# Mutations in a minibinder against cytochrome c556

The target is cytochrome c556 from Betaproteobacteria.

Target sequence: MKLKHLILAAIAPTLVAGTGLAYAQFKKPEDAIKYRQSAFTVMANSFGKIAAVVKGEAPFNKDEVAKNAAVVAMISTLPWQAFGPGTEGGNALPGVWSDNAKFKAAGEKMQLAVASLNTAAQSGDQEAIKKAFGAAGATCKGCHDDFKKK

Starting binder sequence: DDDDIFYYAQYPFDDDDDDEGGGINGLSPETLANAFELLLQLAAQVLPPSTLAKFRDEFEANADDDAARRRILQELLDRFVTAYQEHLRRQQ

Structure prediction before any mutation:
């Protein structure tokens, strides 16, 4: 139980006048942006290691693929808390906030797809992994096309 | 285009402009430190505080050694993944 409280304490908001309540768990809007950028970077690192296996650029190792898929699934649940009102910036388009319901739906679709990838990875079935990886990548593309700056 | 899928593995949503891509090995020193802090936050859900304190001490002790910091980050990620998989098994 201390682990959960430690996370909250580590990112507990400070009082920042005029910044709004949307990033209350972050000291400043810049901290929310750093948090979500770091989350996506870590997730993409693990996703990229699976991509290398799917492309045939790295050998299949069940335990390594399973580890990376677990990271992707876990991280996929985290960035959304850092997109509250007042956190506009980074490479996120304004539609993230002005059409937030659509953004959240795209995020949920990605979370479901990477959860399926994690299930396939735990099984060690290489064909299931390849299929689930493609589906997960398509959800990344869908969200990026609508909501990410070029 | 089939290559679009692998593109997103290399260029994450809302990335840092200072990054070169290529995962942890491509991170700038500032982004490396930010990723380390994030991993500590995540790992707090599944690793003991004493283990996290050890990683933080090691990371801080190597402030001038980017290669060491990348290795420390990779080790924390590996420990996190292992502990997280065990956590999921307990939920069964």
């Amino acid at each position: 139980m201390k682990l959960k409280h430690l996370i909250l304490a580590a990112i507990a908001p400070t009082l920042v006048a005029g910044t709004g309540l949307a990033y209350a768990q972050f000291k400043k809007p810049e901290d929310a942006i750093k948090y979500r950028q770091s989350a996506f970077t870590v997730m993409a690192n693990s996703f990229g290691k699976i991509a290398a296996v799917v492309k045939g650029e790295a050998p299949f190792n069940k335990d390594e693929v399973a580890k990376n898929a677990a990271v992707v699934a876990m991280i996929s649940t985290l960035p959304w808390q850092a997109f509250g009102p007042g956190t506009e910036g980074g490479n996120a388009l304004p539609g993230v906030w002005s059409d937030n319901a659509k953004f959240k739906a795209a995020g949920e679709k990605m979370q479901l797809a990477v959860a399926s990838l994690n299930t396939a990875a735990q099984s060690g079935d290489q064909e299931a992994i390849k299929k689930a990886f493609g589906a997960a990548g398509a959800t990344c593309k869908g969200c990026h096309d609508d909501f990410k700056k070029k | 285009d089939d290559d679009d899928i692998f593109y997103y593995a290399q260029y994450p949503f809302d990335d840092d402009d200072d990054d070169e891509g290529g995962g942890i090995n491509g991170l700038s020193p500032e982004t490396l430190a930010n990723a380390f802090e994030l991993l500590l936050q995540l790992a707090a859900q599944v690793l003991p505080p004493s283990t996290l304190a050890k990683f933080r001490d090691e990371f801080e002790a190597n402030a001038d050694d980017d290669a060491a910091r990348r290795r420390i980050l990779q080790e924390l990620l590996d420990r996190f993944v292992t502990a997280y998989q065990e956590h999921l098994r307990r939920q069964q």

However plausible they look, the structures and binding effects described here are all computed, and none has been measured.

## L to Q at position 38

Mutating L to Q at position 38 is predicted to make binding far worse than in the starting binder, which remains the baseline (the best design so far). In binder helix 2, L38 rests against target Y35, S38 and A39. With glutamine, no reliable bound arrangement emerges, possibly because a polar amide is costly to bury there.

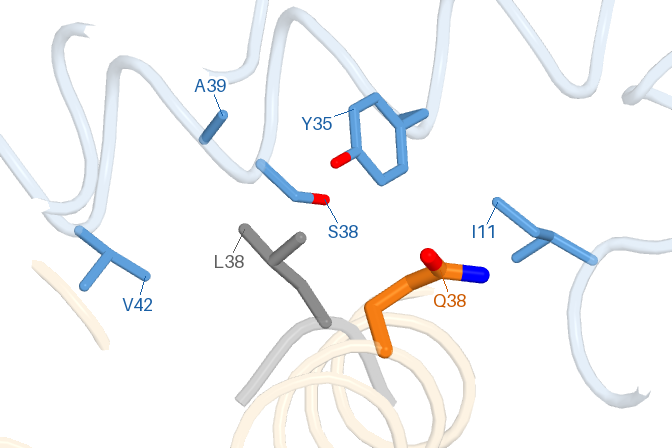
L to Q at position 38, overlaid on the baseline pose, with the old side chain gray, the new one orange, and target Y35, S38 and A39 among the blue residues. Dashes in these pictures mark polar contacts in a single prediction; only those that persist from model to model count as bonds in the text.

## Q to L at position 85

The variant with Q to L at position 85 is predicted to bind better. In binder helix 4, Q85 touches target K67, whereas leucine reaches both K67 and A70. A nonpolar side chain plausibly suits the alanine methyl group and the hydrocarbon stem of the lysine. Elsewhere, binder P12 gains a backbone hydrogen bond to target K148, although binder D78 approaches the like-charged target E64. This variant becomes the baseline.

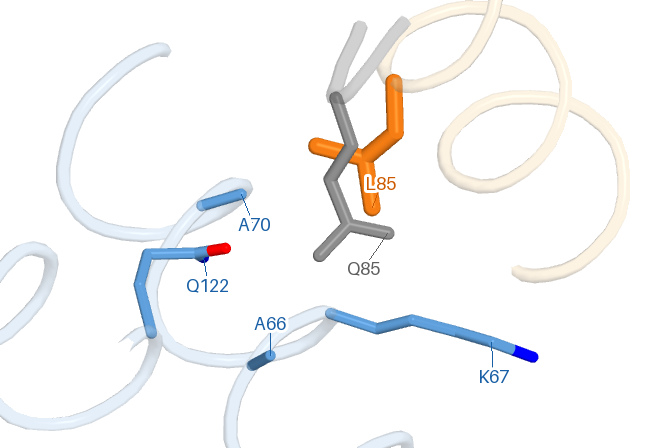
Q to L at position 85, with target A66, K67, A70 and Q122.

## Y to F at position 84

Predicted affinity falls with Y to F at position 84, so tyrosine stays. Either ring lies against target M74 from binder helix 4. The mutation removes only a hydroxyl group, and the contacts do not explain why that matters.

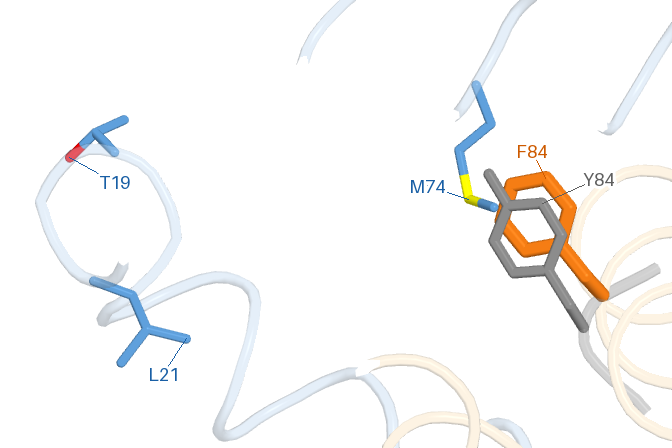
Y to F at position 84, with target T19, L21 and M74.

## F to H at position 80

Changing F to H at position 80 is computed to be strongly unfavorable. This helix 4 residue still touches target M74, but the binder shifts. In helix 1, binder I5 trades target F133 and G137 for F40, and binder F6 loses target A51 while gaining K148. The smaller, more polar ring may seat poorly on methionine, with consequences across the interface. The baseline keeps F80.

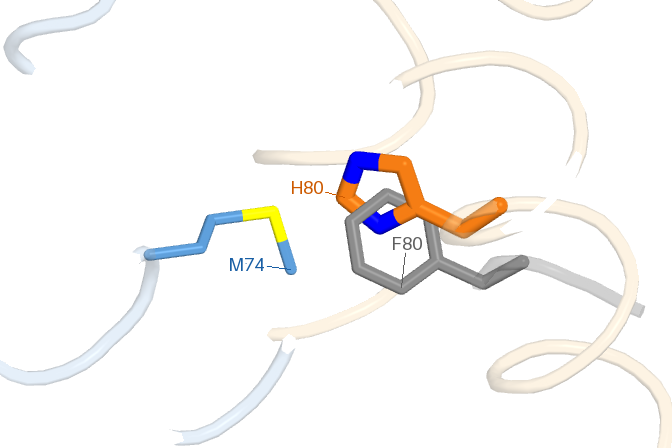
F to H at position 80, with target M74.

## L to V at position 38

The mutation L to V at position 38 is predicted to be very harmful and is dropped. Leucine fits against target Y35, S38 and A39, while the valine variant cannot be placed with confidence. Valine is nonpolar but shorter, and it branches closer to the backbone. Together with the glutamine result, this suggests that the site depends on leucine's shape as well as its hydrophobicity.

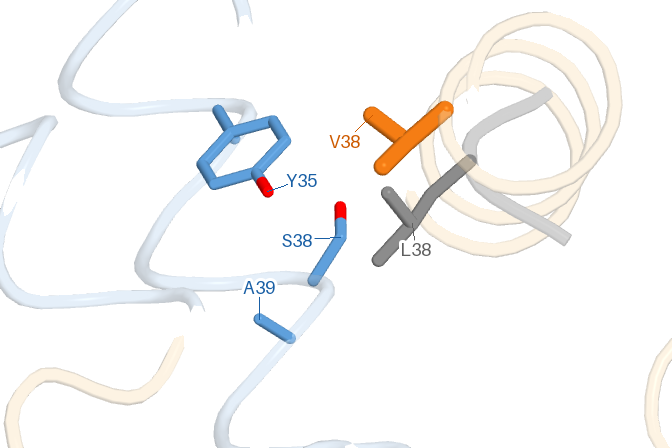
L to V at position 38, with target Y35, S38 and A39.

## D to G at position 15 and L to F at position 73

Predicted affinity rises sharply when D to G at position 15 is combined with L to F at position 73. In the binder loop, glycine gives up the aspartate's hydrogen bond to target N91 and salt bridge to K148, but keeps the backbone bond to N91. The neighboring binder D14 gains a backbone hydrogen bond to target Q37. In helix 4, where L73 has no consistent partner, F73 reaches target V42.

Glycine may let the loop settle while the larger ring adds nonpolar contact, but neither mutation is tested alone, so neither can take the credit. Both enter the baseline.

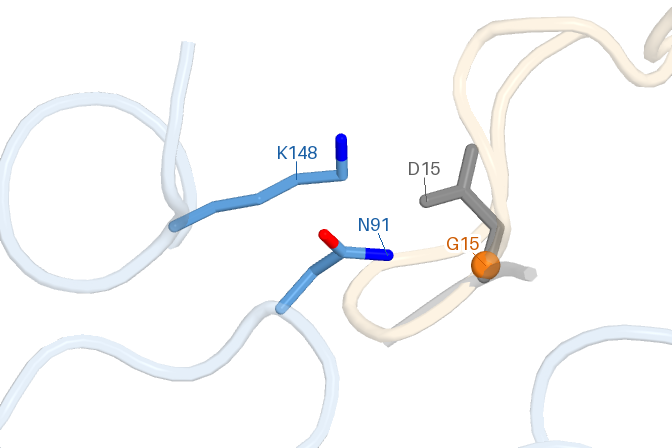
D to G at position 15, with target N91 and K148.

## D to Q at position 3

With D to Q at position 3, predicted affinity is essentially unchanged. Neither side chain makes lasting contact with the target from this spot in binder helix 1, which probably explains why removing the charge matters little. The baseline retains D3.

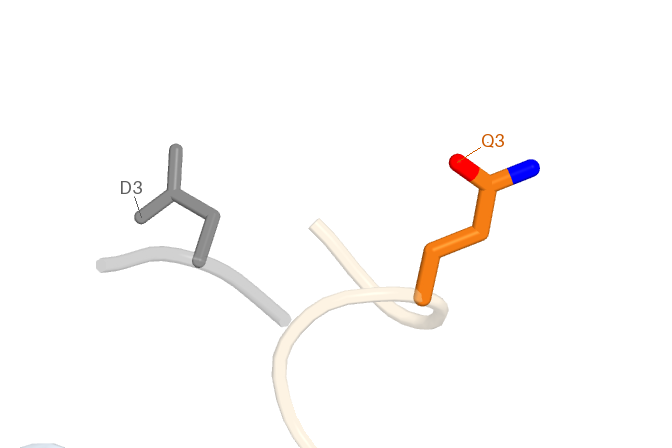
D to Q at position 3, with the baseline binder overlaid on the variant's pose and no target residue near enough to draw.

## I to V at position 5

The mutation I to V at position 5 is predicted to be harmless, but it brings no gain and is not kept. In binder helix 1, I5 touches target F133 and G137, and the shorter valine reaches only G137. The contact with F133 therefore appears dispensable at this position.

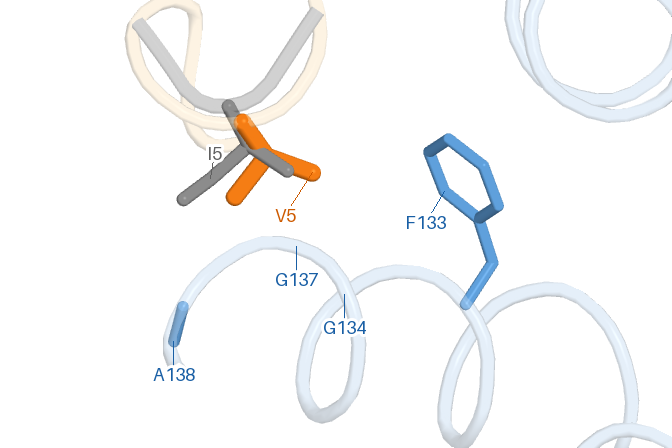
I to V at position 5, with target F133, G134, G137 and A138.

## A to Y at position 35

A variant carrying A to Y at position 35 is predicted to bind far worse. In binder helix 2, A35 sits against target T41, and with tyrosine there is no convincing model of the complex. A space that suits a methyl group is probably too tight for an aromatic ring. Alanine stays.

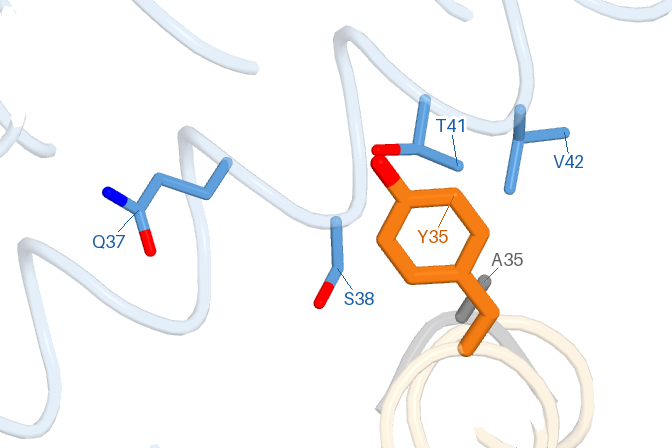
A to Y at position 35, overlaid on the baseline pose, with target Q37, S38, T41 and V42.

## F to Q at position 6

Changing F to Q at position 6 is computed to be about neutral. From binder helix 1, F6 covers target A51, V54, K55 and F133, of which glutamine keeps only K55. The contacts do not explain why losing so much packing costs so little. The baseline is unchanged.

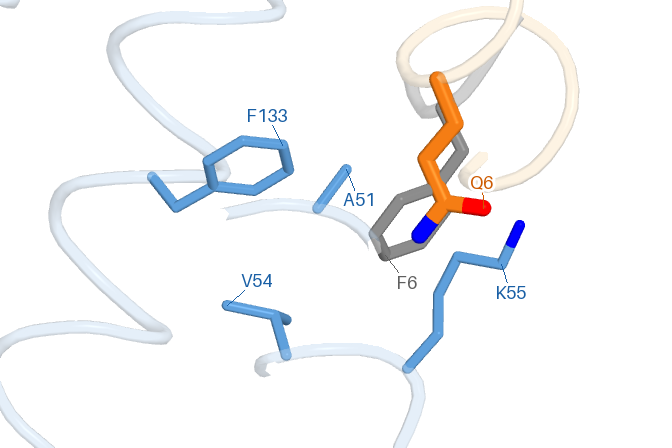
F to Q at position 6, with target A51, V54, K55 and F133.

## L to H at position 77

The mutation L to H at position 77 is predicted to be helpful. In binder helix 4, leucine leans on target V71. Histidine instead lies against target N45, S46 and K49 and forms hydrogen bonds to the first two. Its ring nitrogens thus find polar partners, which histidine lacks at position 80, and this may account for the gain.

Nearby contacts also rearrange: binder L39 picks up target V42, binder F73 meets target N45, and binder L42 moves from target L78 to I75. H77 joins the baseline.

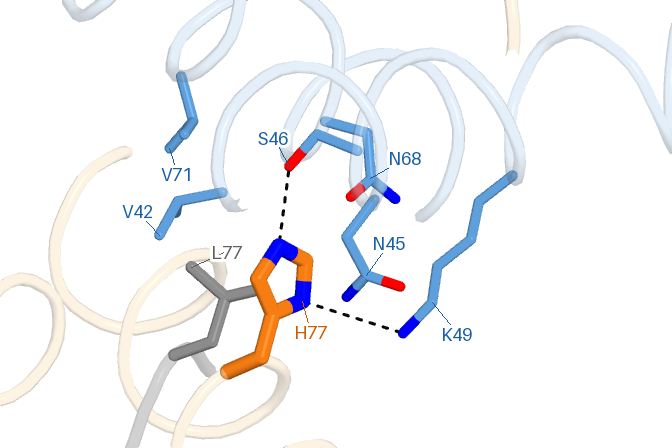
L to H at position 77, with target N45, S46, K49 and V71.

## Q to G at position 45

Predicted affinity holds about steady with Q to G at position 45. Neither residue engages the target consistently from binder helix 2. Glycine tends to weaken helices, and binder D14 loses its packing against target R36, yet no clear penalty appears. The mutation is not carried forward.

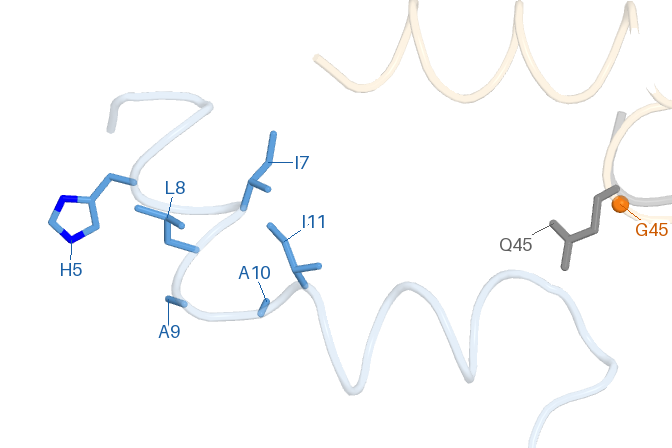
Q to G at position 45, with target H5, I7, L8 and I11.

## G to S at position 15

The variant with G to S at position 15 is predicted to bind about as well as the baseline. Serine keeps the loop's backbone hydrogen bond to target N91 and adds a hydrogen bond to target K148, while binder D14 loses packing against target R36. These changes may offset each other, or the new bond may simply replace one to water. Glycine stays, though it does not appear essential.

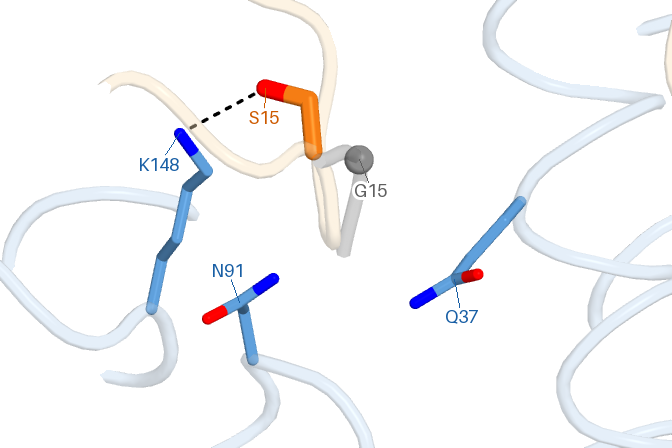
G to S at position 15, with target Q37, N91 and K148.

## N to T at position 34

Mutating N to T at position 34 is computed to be unfavorable. In binder helix 2, threonine preserves the backbone hydrogen bond to target S38 and adds contact with target K34, so the local contacts do not explain the decline. Its branched side chain may suit the helix less well, and packing is lost elsewhere, between binder F73 and target N45 and between binder D14 and target R36. The baseline keeps N34.

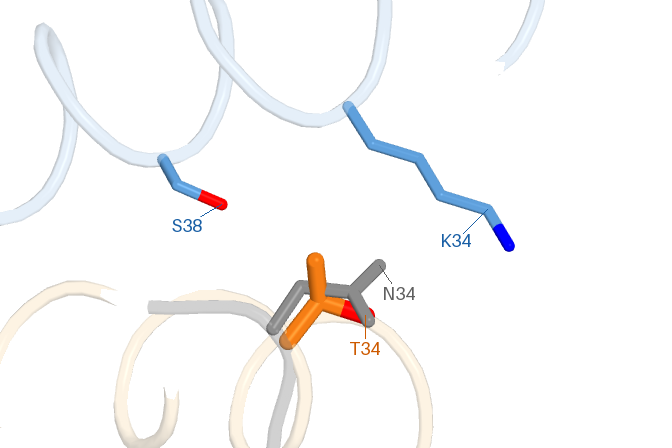
N to T at position 34, with target K34 and S38.

## E to G at position 30 and L to A at position 42

Together, E to G at position 30 and L to A at position 42 are predicted to be very harmful, and neither is kept. Both lie in binder helix 2, where baseline E30 has no stable target partner and L42 touches target I75. The variant has no dependable binding pose. Alanine may leave a hydrophobic gap, and glycine may loosen the helix, but their effects cannot be separated.

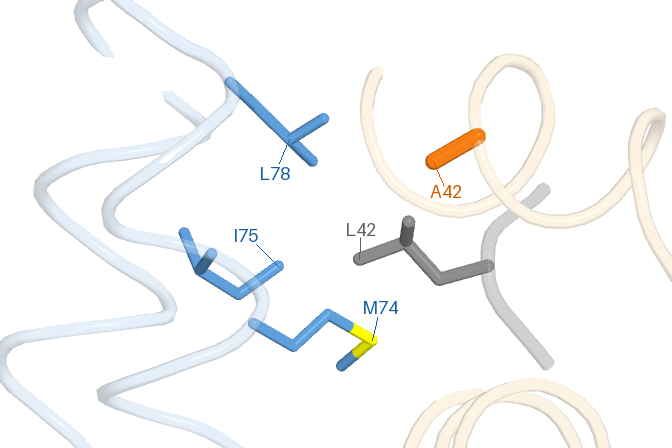
L to A at position 42, with target M74, I75 and L78.

## F to Y at position 6

The mutation F to Y at position 6 is predicted to make little difference. Tyrosine covers the same target residues as phenylalanine: A51, V54, K55 and F133. As with glutamine, the result points to a tolerant position in binder helix 1. F6 is retained.

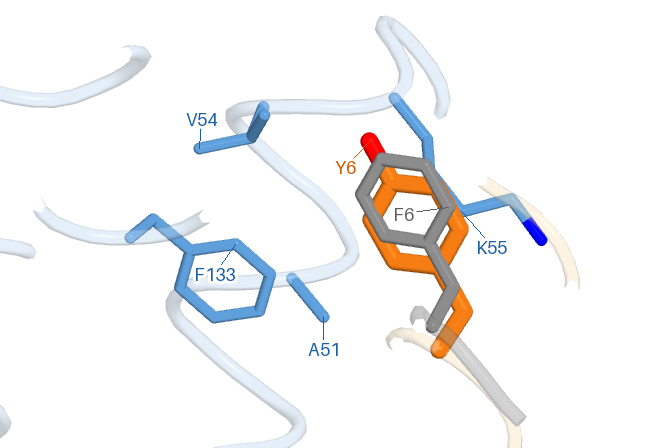
F to Y at position 6, with target A51, V54, K55 and F133.

## The resulting design

The best design overall carries Q to L at position 85, D to G at position 15, L to F at position 73 and L to H at position 77. It is predicted to bind far better than the starting binder, with a confidently modelled interface.

Final binder sequence: DDDDIFYYAQYPFDGDDDDEGGGINGLSPETLANAFELLLQLAAQVLPPSTLAKFRDEFEANADDDAARRRIFQELHDRFVTAYLEHLRRQQ

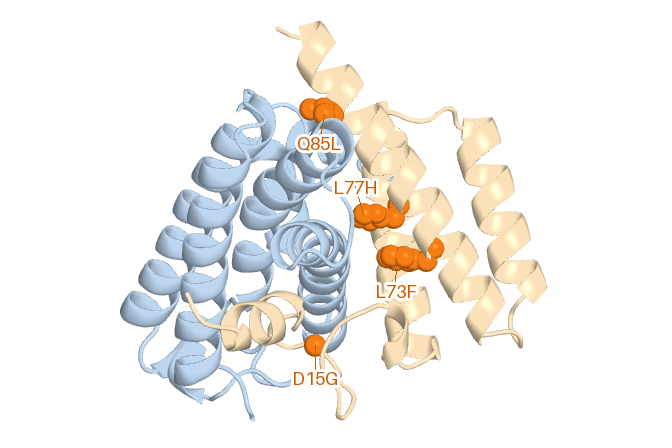
The whole final complex, with the target pale blue, the binder pale orange and the side chains that differ from the start as orange spheres.

## What the predictions favor against this target

In binder helix 2, the predictions favor closely fitted nonpolar side chains: leucine at position 38 against target Y35, S38 and A39, and a small residue at position 35 against target T41. In helix 4, they favor F80 and Y84 on target M74, leucine at position 85 beside target K67, and a hydrogen-bonding histidine at position 77 facing target N45 and S46. Binder G15 and F73 are favored as a pair, with serine an acceptable alternative at position 15.

In the modelled loop, binder F13 nestles among target residues including F40, F83, F103 and F147, and binder D14 forms a salt bridge with target R36. These contacts suggest an aromatic and an acidic side chain, respectively, although neither position is varied. Binder positions 3, 5, 6 and 45 tolerate the mutations tried.

The predictions argue against glutamine or valine at binder position 38, a bulky ring at 35, threonine at 34, histidine at 80, phenylalanine at 84, and the combination of glycine at 30 with alanine at 42.